Biochemist: The target is a thioredoxin from Endozoicomonadaceae: MSVIELNDYDHFKNIKSQSDWVLLDFWASWCGPCKMMLPILDKVSEAYIGTVTTIKANVDELQPLASEFNIRGVPTLILLHKGNMVDQLVGAHPEKAVHQWLSQHIF

The starting nanobody, numbered sequentially like the target, is: QVQLQESGGGLVQAGGSLRLSCAASGNIFRNAYMGWYRQAPGKEREFVAAIYSDTITDYADSVKGRFTISRDNAKNTVYLQMNSLKPEDTAVYYCASAVRRYWGQGTQVTVSS

Structure prediction before any mutation:
């Protein structure tokens, strides 16, 4: 339960201003592969509690946010540092790959 | 507050073994990321090993098969068992936790030929 579901754009702005690292998962209800990423995101968020704030955004409900990051497919993970995008990971990936990708930026 | 204390470094002959310990003074979750990194003089800090979750570990190619990372949750401690040590393993070894992104102070490992 450490993954925060975004309510609106103001919610995102508040989290971004209060968190050094943000992991942002763009997903959609029609996205089959997004189901694969859900348990992976839960585990990754637990592994980085206190360092990375993990959030998810439904692209159909938060279209301005998806547009801001030029999201062209789901799932897509966006990594922010001090409010700036530092990398993205497009598509569904195994849990180990997500850990490797994230940790190389954090450490 | 989480603080990390590395120990177990020292001088060892090539082919020898050492076990590094990283004791945490705060709450470490069972699934918290814990990692080992090393920095040789004049080089960038590099990844050595990680325990991403209770069951998932990772190693740099240069240490795979020789080093083993493990966790003792009862002692809030992560270990790095280093076997078949080589002179190129000489470095300061740092423990890291993703829970509050803490680094230890480092422990020196020196492998003589």
């Amino acid at each position: 339960m450490s993954v925060i579901e975004l309510n609106d754009y103001d919610h995102f702005k508040n989290i971004k201003s209060q968190s050094d690292w943000v992991l942002l998962d763009f997903w959609a209800s029609w996205c089959g592969p997004c189901k694969m990423m859900l348990p992976i995101l839960d585990k990754v968020s637990e592994a980085y509690i206190g360092t990375v704030t993990t959030i998810k955004a439904n692209v159909d409900e938060l279209q301005p946010l998806a547009s801001e990051f030029n999201i062209r497919g789901v799932p897509t993970l966006i990594l922010l540092h001090k409010g700036n995008m530092v990398d993205q990971l497009v598509g569904a990936h195994p849990e180990k790959a997500v850990h490797q990708w994230l940790s190389q930026h954090i450490f | 507050q989480v603080q990390l204390q590395e120990s177990g470094g020292g001088l060892v002959q090539a082919g020898g073994s050492l076990r590094l310990s990283c004791a945490a003074s705060g709450n470490i979750f069972r699934n918290a990321y814990m990692g080992w990194y090393r920095q040789a003089p004049g080089k960038e800090r590099e990844f050595v090993a990680a325990i991403y979750s209770d069951t998932i570990t990772d190693y740099a190619d240069s240490v795979k098969g020789r080093f083993t990372i493990s966790r003792d949750n009862a002692k809030n401690t992560v270990y790095l068992q280093m076997n078949s040590l080589k002179p190129e393993d000489t470095a300061v070894y740092y423990c890291a936790s993703a829970v509050r992104r803490y680094w230890g102070q480092g422990t020196q490992v020196t492998v003589s030929s």

Structural biologist: All the structures and binding effects here are computed predictions, not measurements.

Biochemist: The first trial is Y52->L, in the binder's CDR2. What does that tyrosine touch?

Structural biologist: It packs against the target's K96 and H99. The mutant is predicted to bind far worse, with no reliable pose. This design may depend on the ring's broad surface.

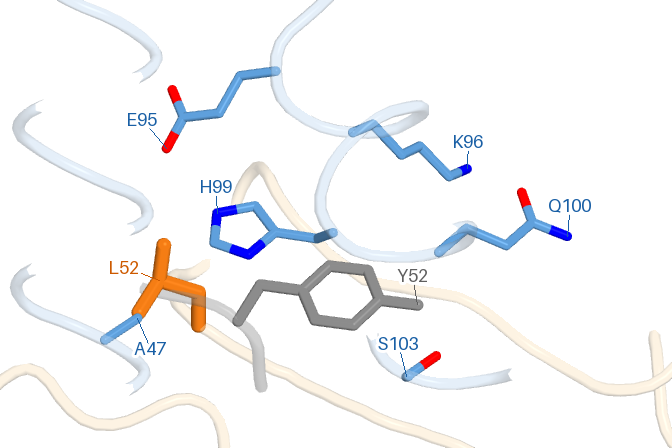
Y52->L near target K96 and H99, with the old side chain gray, the new one orange and target residues blue. These views use one predicted model apiece and draw its polar contacts as dashes; the text counts only contacts that most of the models share.

Biochemist: What about S97->D in CDR3?

Structural biologist: The serine only grazes target F107. Aspartate ranks much lower and gives no dependable complex, perhaps because a charge is unwelcome near that hydrophobic ring.

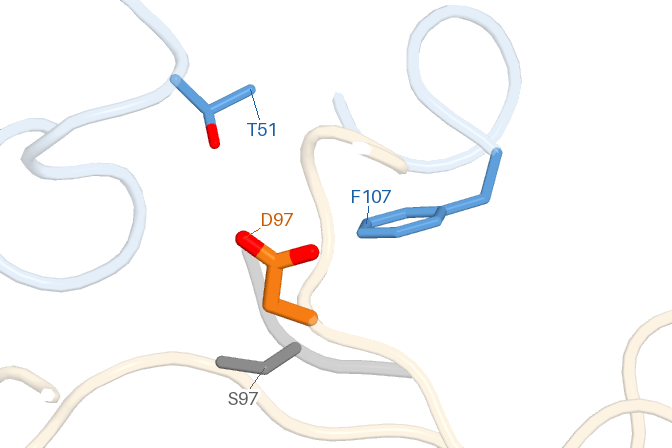
S97->D with target T51 and F107.

Biochemist: And A96->N with R101->S, both in CDR3?

Structural biologist: The alanine rests on target F107, while the arginine packs on target T51 and I106 and hydrogen-bonds to T51 through its backbone. The pair is predicted to diminish binding sharply, leaving the pose uncertain. Either could disrupt this packing.

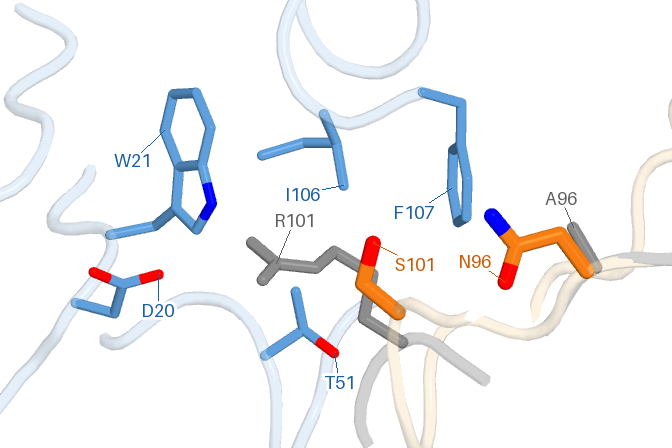
A96->N and R101->S near target T51, I106 and F107.

Biochemist: How does A32->P fare in CDR1?

Structural biologist: A32 brushes target A47. Proline is predicted to be harmless, though no improvement. It keeps that light touch, while binder N31 loses its hydrogen bond to target E46.

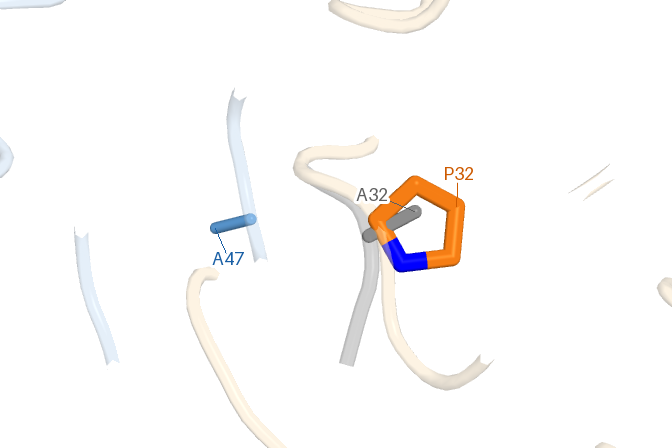
A32->P beside target A47.

Biochemist: What happens with N31->M?

Structural biologist: That replaces the asparagine bonded to target E46, and the design ranks about the same. Methionine finds no stable contact, so the bond seems dispensable. The starting design remains the running best.

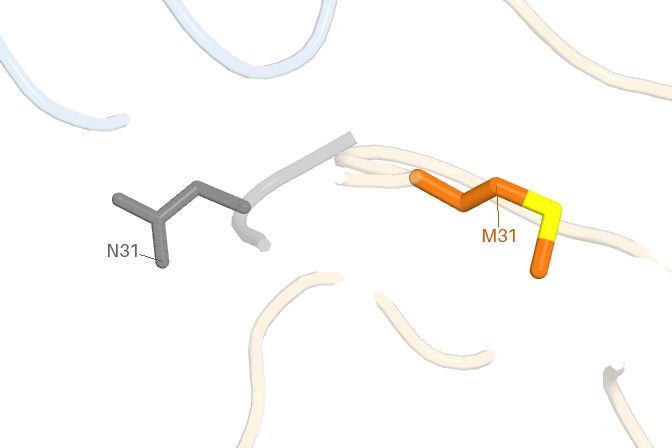
N31->M, with no target residue close enough to draw.

Biochemist: And D58->H in CDR2?

Structural biologist: The aspartate packs on target K96 and Q100, forming a salt bridge with the first and a hydrogen bond with the second. Histidine underperforms in silico and yields no trustworthy pose. It probably cannot stand in for the carboxylate.

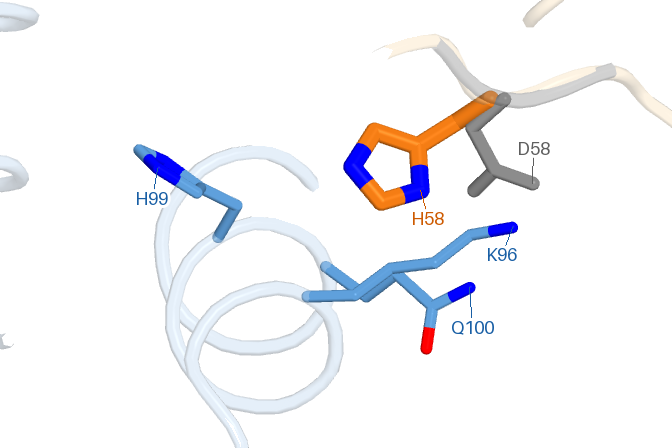
D58->H with target K96, H99 and Q100.

Biochemist: What of Y33->W in CDR1, together with R101->F?

Structural biologist: Y33 lies against target A47, Y48, S103 and F107, with a backbone-to-backbone hydrogen bond to A47. R101 holds target T51 and I106. The double mutant is predicted to bind much worse, without a settled pose. Tryptophan may crowd its site, but phenylalanine could equally be responsible.

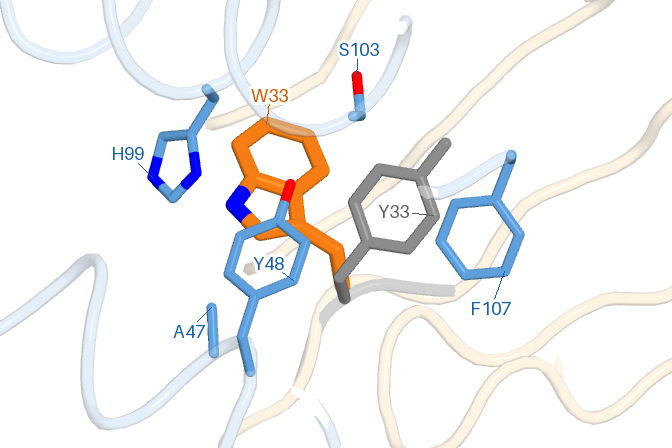
Y33->W among target A47, Y48, S103 and F107.

Biochemist: How about D58->Y?

Structural biologist: This again replaces the acid facing target K96 and Q100. It is predicted to be very harmful, and no convincing complex emerges. A bulky, neutral ring likely suits those polar partners poorly.

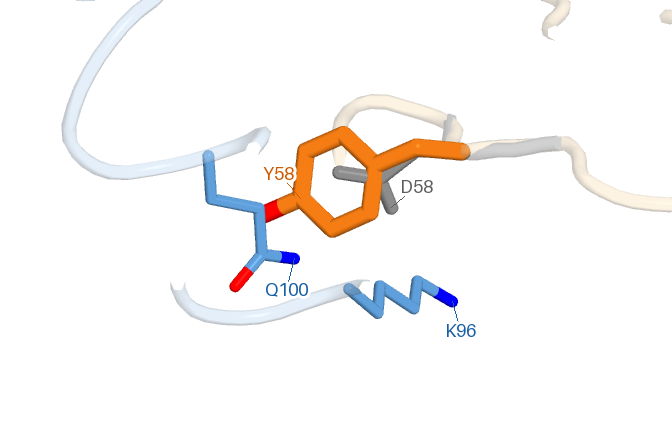
D58->Y with target K96 and Q100.

Biochemist: What does V99->A do in CDR3?

Structural biologist: The valine skims target A47, I49 and T51. Alanine is predicted to boost binding, so this becomes the running best. It only brushes T51, and binder N31 loses its bond to target E46. The contacts don't explain the gain, though a smaller residue might let the loop settle more easily.

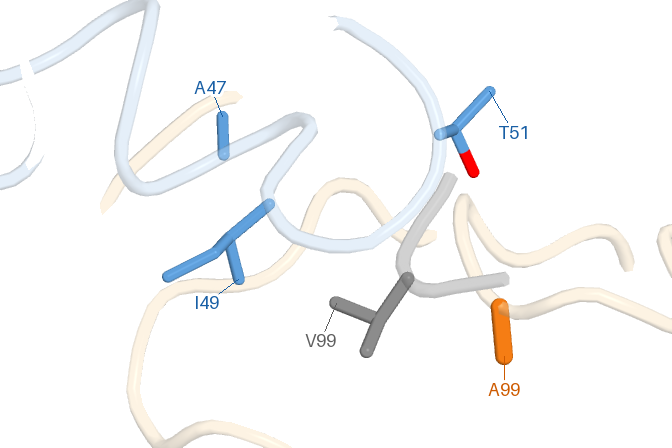
V99->A near target A47, I49 and T51.

Biochemist: On that background, what about D58->R?

Structural biologist: It reverses the charge facing target K96 and Q100, and ranks lower. The pose shifts, with arginine lying on target S103, Q104 and F107. Binder N31 and Y33 gain hydrogen bonds to target E46 and H99, but framework Y37 loses target F107. Repulsion from K96 may drive the move.

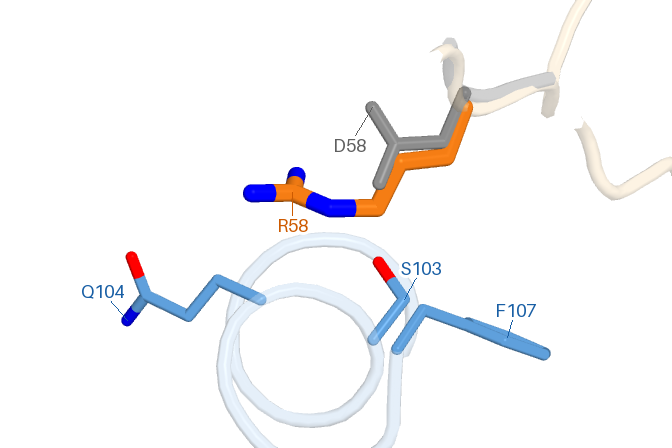
D58->R with target S103, Q104 and F107.

Biochemist: And A32->L?

Structural biologist: Here the alanine lightly touches target E46 and A47. Leucine is predicted to bind worse. It still only grazes A47, so its bulk apparently buys no packing.

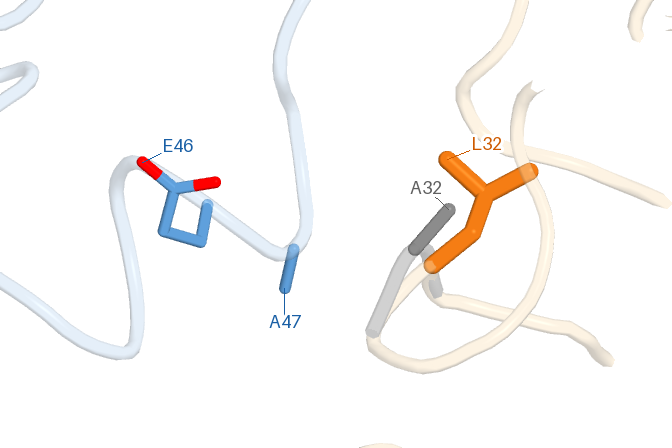
A32->L near target E46 and A47.

Biochemist: How do S53->Q and T57->W do in CDR2?

Structural biologist: S53 has a faint contact with target E95, and T57's backbone hydrogen-bonds to target K96. Together the mutations underperform in silico. Tryptophan keeps the backbone bond, and glutamine grazes target K43 and E46. The pose shifts, taking binder Y52 from target Q100 toward K43 and binder I56 off target K96. That displacement may be the cost, but neither mutation is isolated.

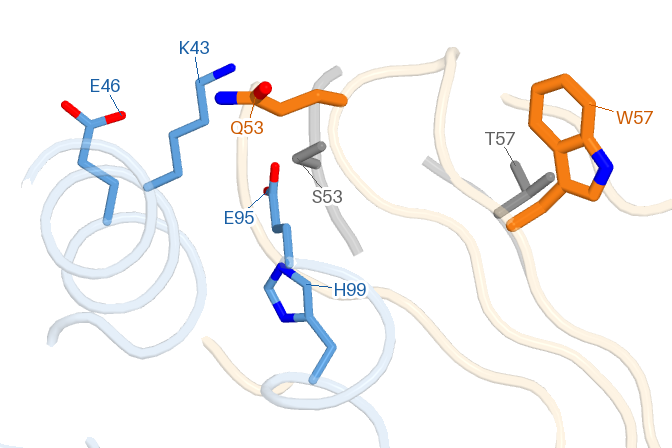
S53->Q and T57->W with target K43, E46, E95 and H99.

Biochemist: What about I56->V with A98->N?

Structural biologist: In CDR2, I56 packs on target E95 and K96. In CDR3, A98 sits on target Y48, its backbone bonded to target T51. The pair ranks far lower, with no credible pose. Valine may reach too little, or asparagine may crowd a snug site.

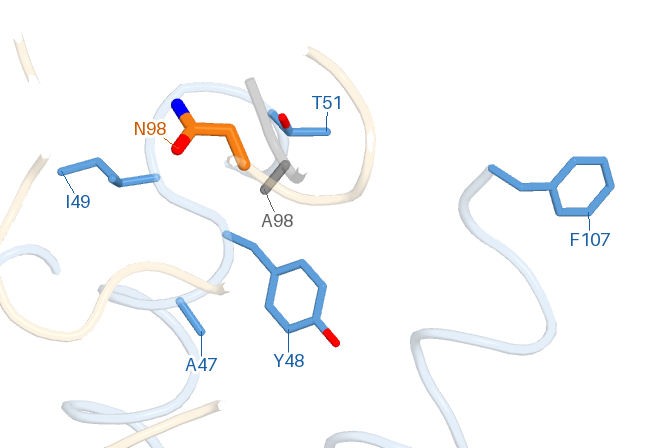
A98->N among target A47, Y48, T51 and F107.

Biochemist: And N31->Q with D54->W?

Structural biologist: N31 now just skims target E46 and A47, and D54 in CDR2 has no lasting contact. The combination is predicted to diminish binding greatly. Glutamine skims the same residues and tryptophan finds no partner, so the contacts leave this unexplained.

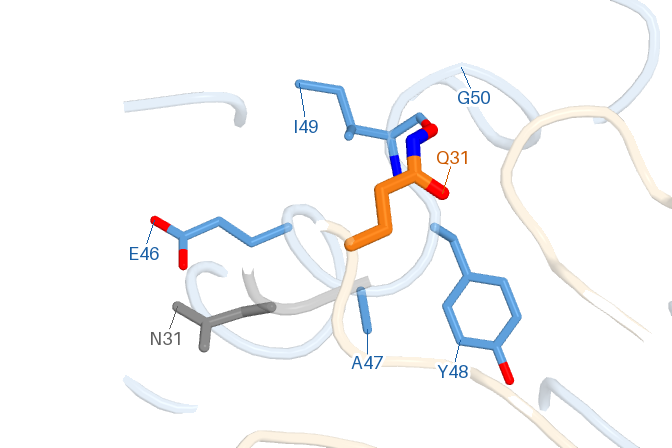
N31->Q near target E46 and A47.

Biochemist: What does Y52->L do with V99->A in place?

Structural biologist: The tyrosine now packs on target K96, H99 and Q100. This time leucine outperforms the running best in silico and takes its place. It packs on H99 alone, and the pose shifts. Binder Y33 trades target F107 for H99, binder R100 gains backbone hydrogen bonds to target I49 and T51, and binder D58 loses its salt bridge.

Only V99->A separates this from the first trial, so the two positions appear coupled. Perhaps the trimmed CDR3 permits a pose in which the ring is unnecessary.

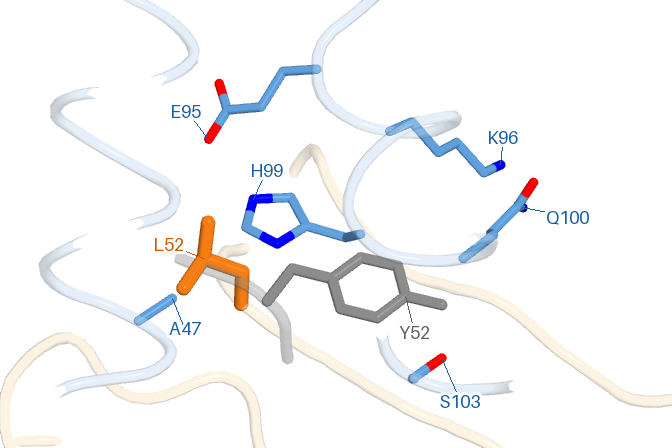
Y52->L with target K96, H99 and Q100.

Biochemist: And from there, L52->M with I56->L?

Structural biologist: L52 rests on target H99, and I56 on target E95 and K96. The pair is predicted to be helpful and becomes the running best. Both new residues keep those partners, and binder Y33 regains target F107. The reshaped hydrophobic side chains may fit the helix more closely, though neither can be credited alone.

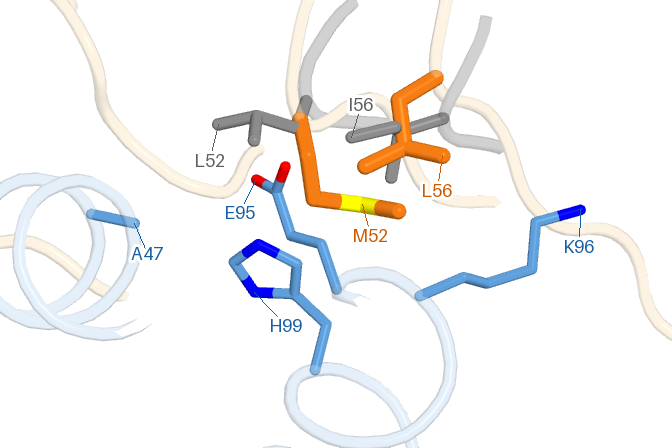
L52->M and I56->L with target E95, K96 and H99.

Biochemist: What about M52->H?

Structural biologist: Methionine packs on target H99, and the replacement ranks lower. Histidine hydrogen-bonds to target E95 instead, binder L56 picks up H99, and binder Y33 loses target F107. The polar bond seemingly fails to repay the lost packing.

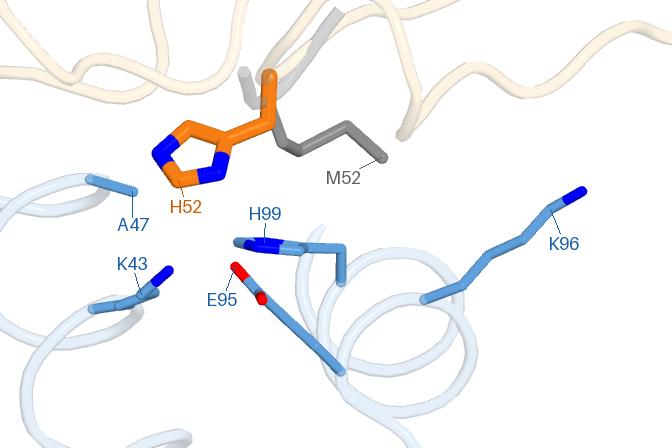
M52->H with target E95, K96 and H99.

Biochemist: Which design comes out best overall?

Structural biologist: The one carrying Y52->M, I56->L and V99->A. It is predicted to bind far better than the start, with a confidently modelled interface: QVQLQESGGGLVQAGGSLRLSCAASGNIFRNAYMGWYRQAPGKEREFVAAIMSDTLTDYADSVKGRFTISRDNAKNTVYLQMNSLKPEDTAVYYCASAARRYWGQGTQVTVSS

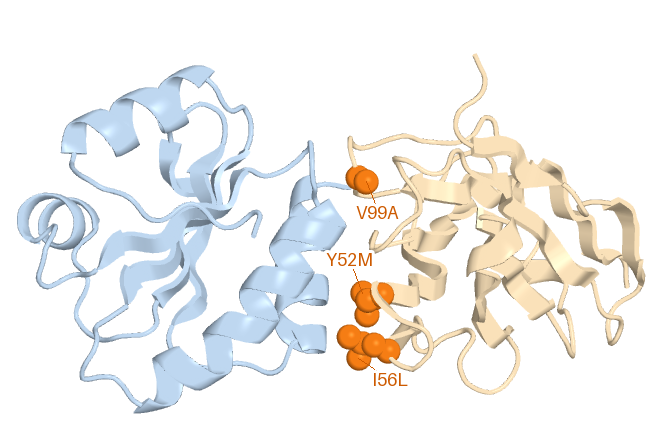
The final complex, with the target pale blue, the binder pale orange and the side chains that differ from the start as orange spheres.

Biochemist: So what does this target want from a binder?

Structural biologist: The predictions favor enclosing the target's terminal F107 with the binder's aromatic Y33, Y37 and W103 and its small A96 and A98. Y33 also packs on target Y48, H99 and S103, and hydrogen-bonds to A47 and S103. The backbone of binder A98, R100 and R101 grips the target's I49 to T51 loop, while R101 packs on target I106.

Along the target's last helix, they favor hydrophobic M52 on H99 and L56 on E95 and K96, provided binder position 99 is small. Binder T57 adds a backbone bond to K96. Aspartate beats every alternative tried at binder 58, and its hydrogen bond to target Q100 persists even without the salt bridge.

They disfavor rings or a positive charge at binder position 58, aspartate at 97, leucine at 32 and histidine at 52. Paired mutations that disturb Y33, A96, A98 or R101 also fare poorly, although the individual blame is unresolved.